The starting design is a 66-residue minibinder modelled against a DUF6933 domain-containing protein from Thermodesulfobacteriota. Every structure and binding effect described here is computed, and however plausible, none has been measured.

Target sequence: MHFHLSGNAASDLKIVRFEDFSGSADAFRQHWYVHRVTMQRRKHVIVMEESTRYALLFCRVTQPFFKNFPEFFADTLWRHIVSLCAVPTARFGSIQAMTTDMCSENIYHKGLNRSVQAHIRDSFLTLECYLLHEPPINLARQEDVFQMNIRINETPRTRYGEKNYIWSLREFQRLWCEHLGVAAVRG

Starting design: MSFFSASKEEIEELIREANEEEFTPEEEAFIEEYAEKLVEITGISYDSARAQAVENLKILRAEEAR

The binder's N-terminal loop lays F4 against the target's S83, L84, F146 and I150. From helix 2, Y34 and K37 meet T89 and F92, while I41 rests among W78, R79, V82 and F92. Helix 3 sets I59, L60 and E63 against A86, P88 and A183. Throughout, residues numbered above 66 are the target's, and the rest are the binder's.

What does F4N+I59M do to the starting design? The predicted effect is strongly negative, and the binder can no longer be placed reliably. Asparagine is a small, polar substitute for the ring that covered F146 and I150, and methionine changes the contact with A86. Either edit could be responsible.

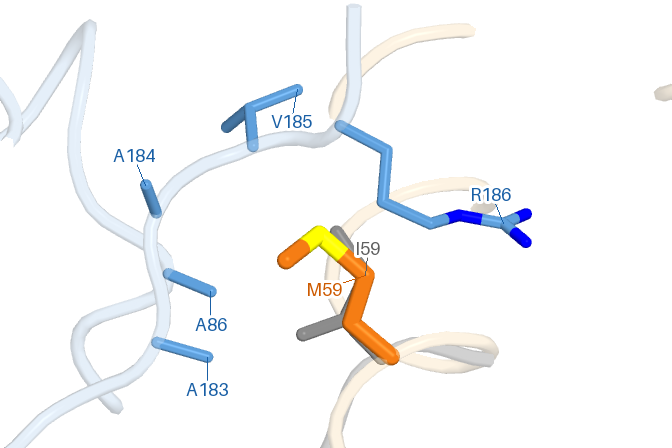
I59M is overlaid on the earlier pose near the target's A86 and A183 to R186, with the old side chain gray, the new one orange and target residues blue. Only one of the repeated predictions is pictured each time, with dashes for its possible hydrogen bonds; some don't hold up in repeat predictions, and the text doesn't count them.

How does I41D+I59L fare? It underperforms badly in silico, with no dependable binding mode. Aspartate brings a charge to the largely nonpolar patch around W78, V82 and F92, which is probably costly, though leucine's different shape beside A86 may also matter.

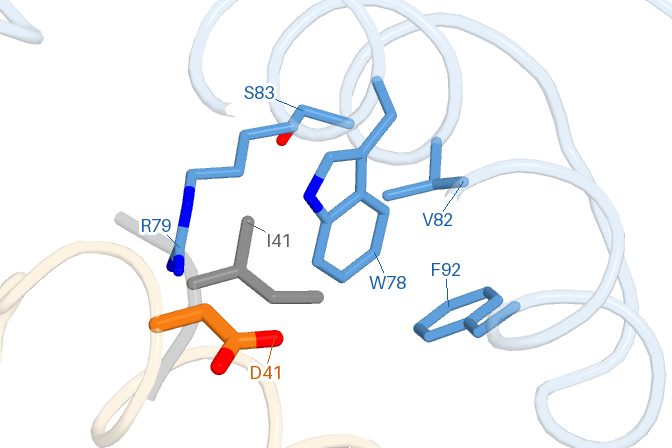
I41D is overlaid on the earlier pose among the target's W78, R79, V82, S83 and F92.

What about I59M alone? It is predicted to be highly deleterious, enough by itself to leave the pose uncertain. Compact, branched isoleucine may fit against A86, or steady helix 3, in a way that flexible methionine cannot. The starting design remains the current lead.

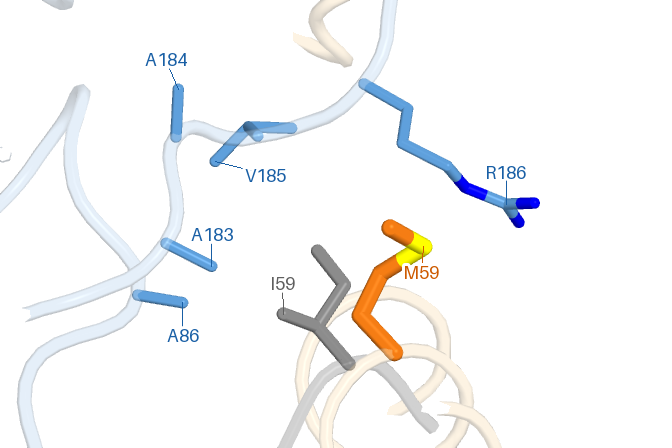
I59M is superimposed on the earlier pose beside the target's A86 and A183 to R186.

What follows from Y34M, in helix 2? This edit is expected to enhance affinity and is carried forward. Tyrosine hydrogen-bonded to the backbone of V87 and touched V87, T89 and F92, whereas methionine lies against P88 and T89. K37 leaves T89, but E33 gains a hydrogen bond to it, and the backbone of E40 bonds to Q142. The slimmer side chain may let the helix settle more comfortably.

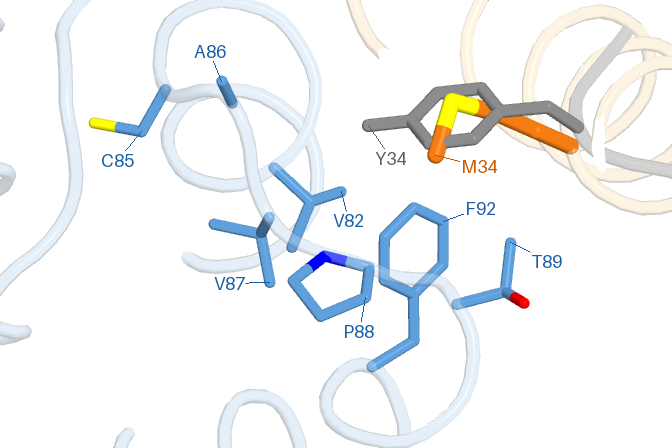
Y34M is shown beside the target's V87, P88, T89 and F92.

How does the current lead respond to F4Y? The modelled interaction gets much stronger, and the edit is kept. The ring still covers S83, F146 and I150, now reaches L84, and adds a hydrogen bond to the backbone of S83. Tyrosine seems to suit a hydrophobic patch with a polar edge. Elsewhere, the backbone of S2 bonds to E154, and E55 meets R186.

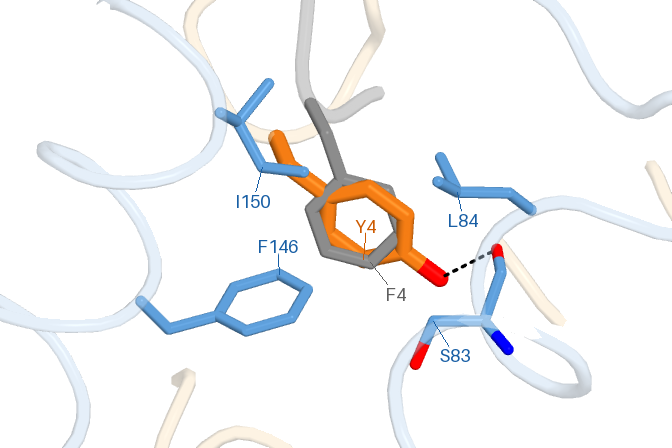
F4Y is shown with the target's S83, L84, F146 and I150.

What happens next door with S5Q? It is expected to reduce affinity sharply. Serine hydrogen-bonded to E154, while glutamine only leans on E154 and L169. The bonds from S2 to E154 and Y4 to S83 also disappear, though Q52 picks up the S83 backbone. The longer side chain may unsettle the loop in this setting.

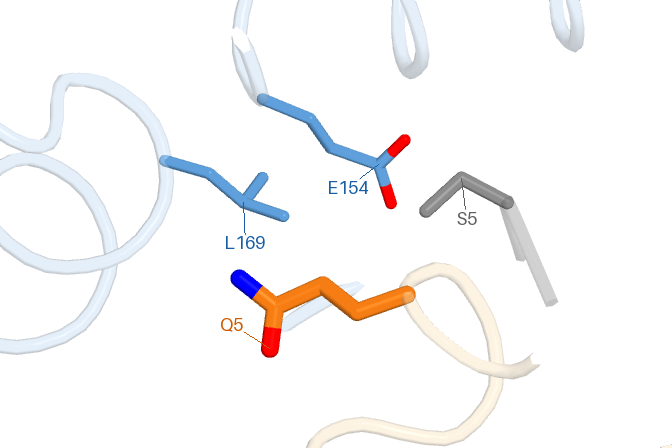
S5Q appears near the target's E154 and L169, with the old binder overlaid on the new pose.

Does S48K, in helix 3, change the picture? It is predicted to be neutral and is not adopted. Serine had no consistent partner on the target, whereas lysine forms a salt bridge with E143. I44 also meets E143, while E55 loses contact with R186. An exposed ion pair may gain little because water already satisfies both charges.

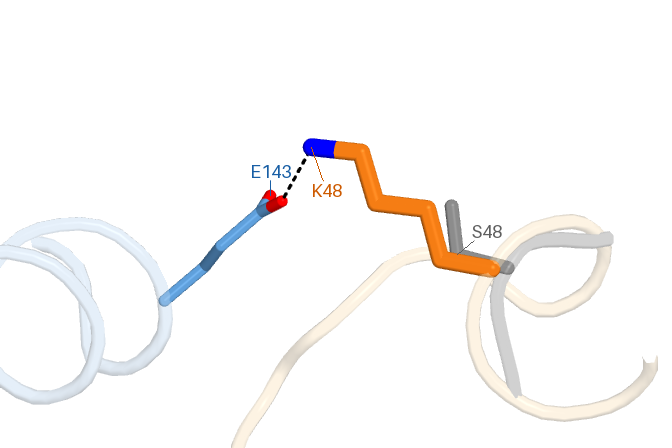
S48K is shown with the target's E143.

What is the effect of Q52L? The modelled interaction stays about the same, so the current lead stands. Glutamine only grazes V185, and leucine only grazes S83 and V185, probably burying too little surface to matter.

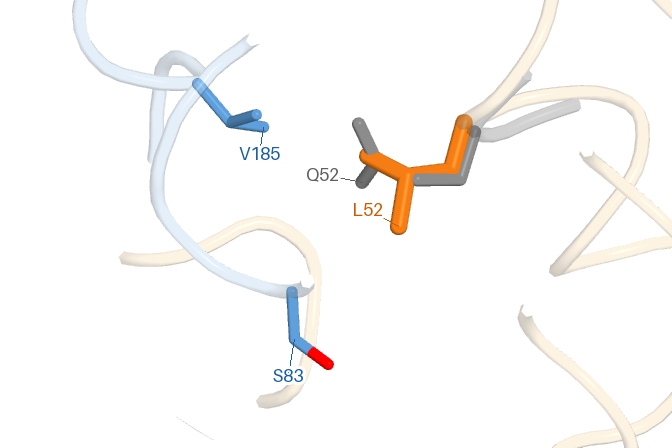
Q52L is shown near the target's S83 and V185.

And E40M, in helix 2? Predicted affinity is essentially unchanged, and the edit is left behind. This position hydrogen-bonds to R79 and Q142 through its backbone, which methionine does just as glutamate did. K37 regains contact with T89 to no evident benefit.

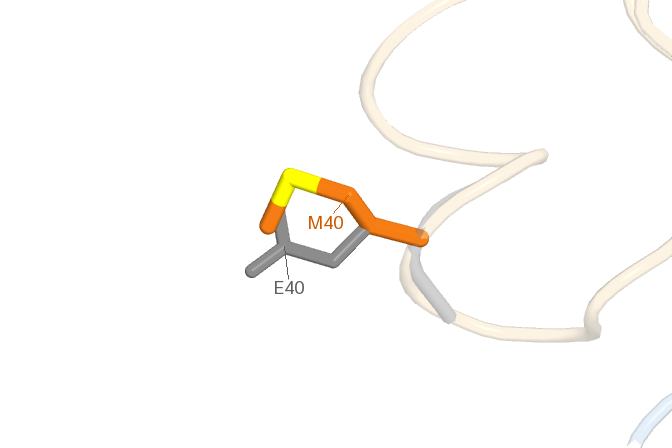
E40M is shown with no target residue close enough to draw.

How do S5Q+S48K behave together? The pair underperforms the current lead by a wide margin in silico. Q5 again touches E154 and L169 without serine's hydrogen bond, S2 and Y4 lose their bonds, and K48 merely brushes E143. New contacts from Q52 and N56 do not compensate. The single edits point to S5Q as the likelier cause.

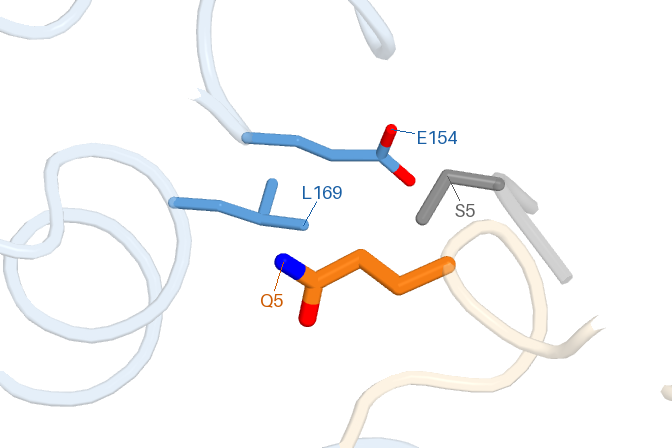
S5Q is drawn beside the target's E154 and L169, with the old binder superimposed on the new pose.

What comes of M1E+M34L? The modelled interaction gets much weaker. M1 only skimmed E154 and R186, and E1 makes a backbone-to-backbone bond with G187. Leucine at 34 trades P88 for F92 while keeping T89. Hydrogen bonds from S2 to E154, Y4 to S83 and E40 to R79 are lost, suggesting a wider shift that cannot be assigned to either edit.

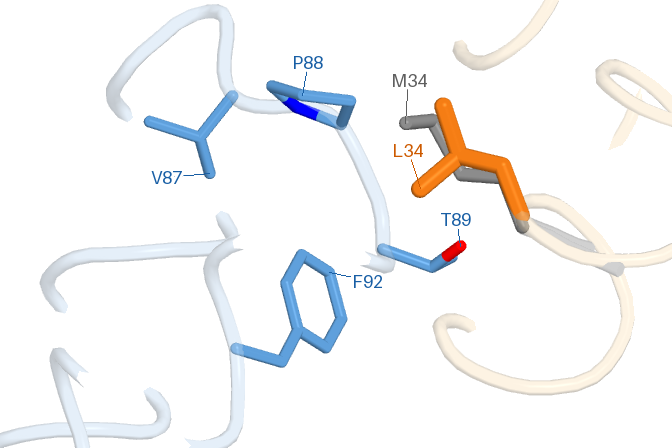
M34L is shown with the target's V87, P88, T89 and F92.

Where does F3W+E33H leave the design? The predicted effect is negative. Tryptophan lies against R186, which phenylalanine hardly reached, but histidine touches T89 without glutamate's hydrogen bond. Losing that bond is a plausible cost, although the bulkier ring in the loop could also contribute.

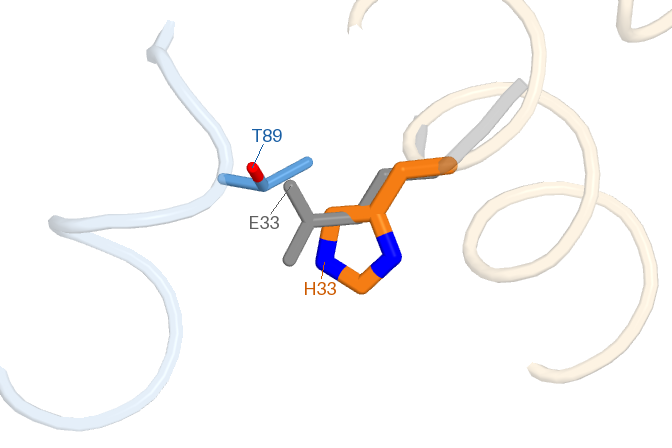
E33H is shown beside the target's T89.

How does Y4L+E55Q compare with the current lead? It is expected to reduce affinity greatly. Leucine keeps F146 and I150 but loses S83 and L84, and has no hydroxyl to offer the S83 backbone. Uncharged glutamine gives up the salt bridge from E55 to R186. Both edits remove interactions, so their shares are unknown.

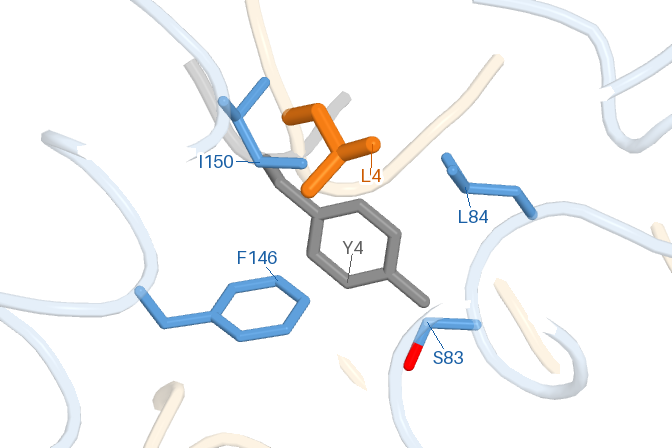
Y4L is shown among the target's S83, L84, F146 and I150.

What does F3I+S5Q do in the N-terminal loop? It outperforms in silico and becomes the current lead. I3 makes no lasting target contact, where F3 grazed R186. Q5 now hydrogen-bonds to E154 as well as lying against E154 and L169. The design gains even though S2 loses its bond to E154, and Y4 loses both its S83 bond and its L84 contact. Since S5Q alone did poorly, F3I makes the difference in this pairing, perhaps by letting the loop orient the glutamine.

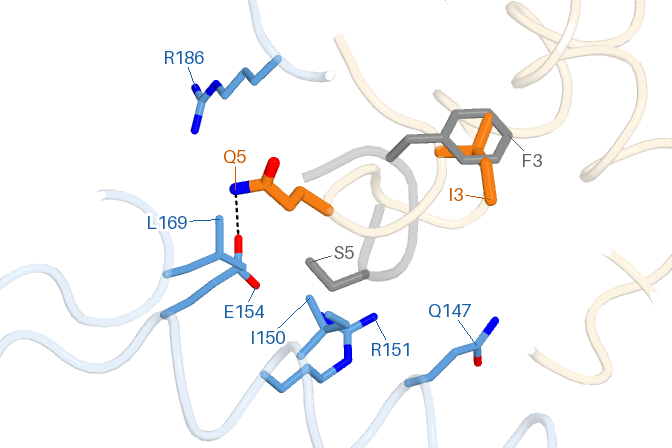
F3I+S5Q is shown with the target's Q147, I150, R151, E154, L169 and R186.

What does Q52L do on this background? Here it is predicted to be strongly deleterious. Leucine loses glutamine's faint touch on V185, Q5 leaves L169, and E40 loses its bond to R79. Yet Y4 recovers its S83 bond and L84 contact, so the contacts do not readily explain so large a drop.

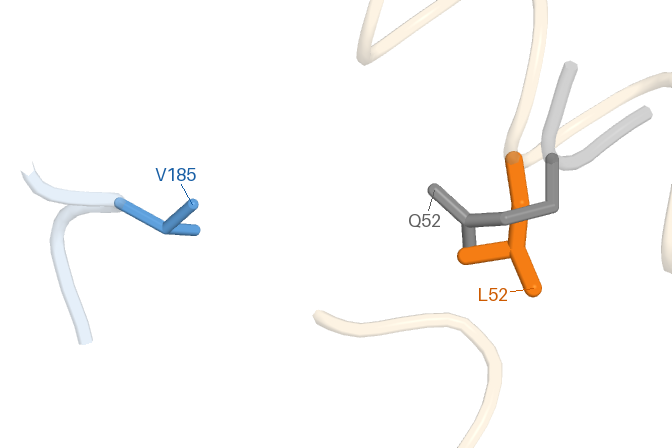
Q52L is shown near the target's V185.

What is the outcome of I41M+I44R? The predicted effect is severely negative, and no trustworthy pose emerges. Methionine may fit W78, R79 and F92 less well than isoleucine does. Arginine, in the loop after helix 2, adds bulk and charge where I44 only skimmed E143. Neither edit is tested separately.

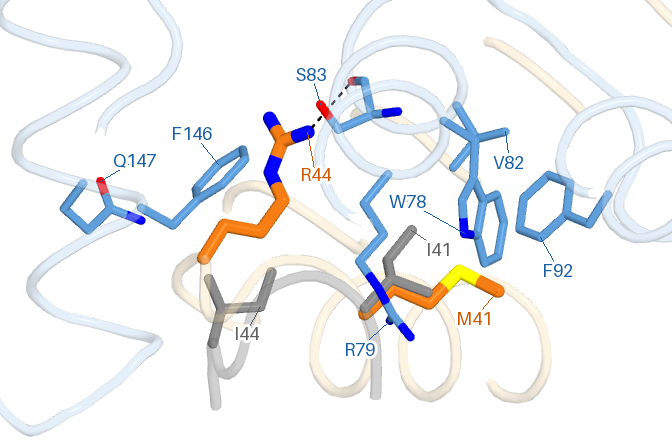
I41M+I44R is overlaid on the earlier pose near the target's W78, R79, F92, F146 and Q147.

How does E40L turn out? It is predicted to be neutral, and the current lead is retained. Like methionine, leucine preserves the backbone bonds to R79 and Q142, so the side chain here appears to matter little.

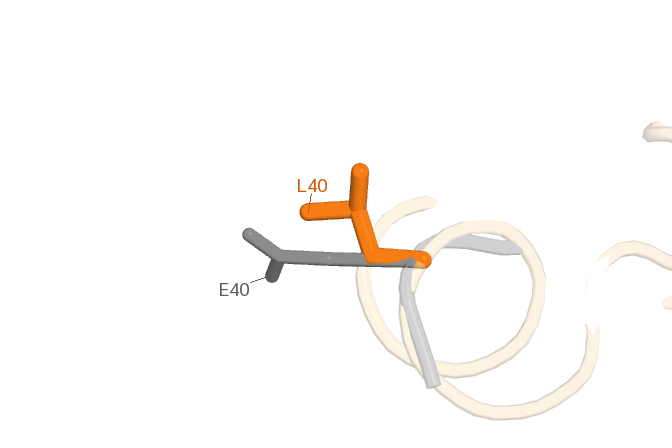
E40L is shown with no target residue within drawing range.

The best design overall carries F3I+F4Y+S5Q+Y34M. Its interface is modelled with confidence, and its predicted binding is far stronger than the starting design's.

Final design: MSIYQASKEEIEELIREANEEEFTPEEEAFIEEMAEKLVEITGISYDSARAQAVENLKILRAEEAR

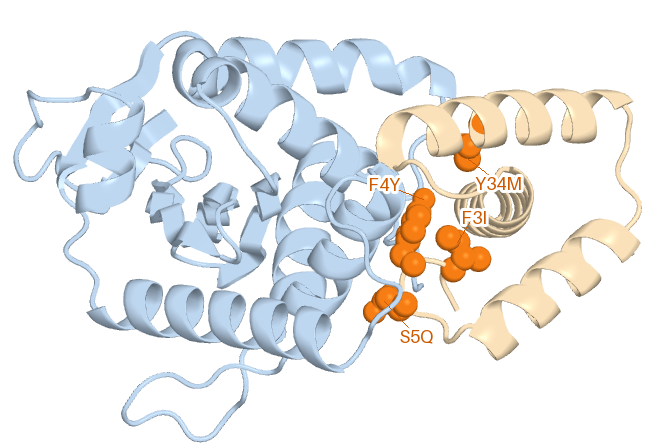
The final complex shows the target in pale blue and the binder in pale orange, with side chains that differ from the start as orange spheres.

Against this target, the predictions favor an aromatic side chain at binder position 4, preferably tyrosine, over S83, F146 and I150. Position 5 does best when it hydrogen-bonds to E154, with glutamine favored only alongside I3. In helix 2, they favor methionine at 34 and a hydrogen-bonding glutamate at 33 against T89, plus isoleucine at 41 against W78, R79 and F92. In helix 3, they favor isoleucine at 59 against A86. Position 40 works through its backbone and tolerates substitution, while a salt bridge to E143 brings no predicted gain.

The predictions argue against methionine at 59, glutamine at 5 next to F3, and leucine at 52 once the loop carries I3 and Q5. Replacing I41 or removing the ring at 4 also looks risky, though those edits appear only in combinations.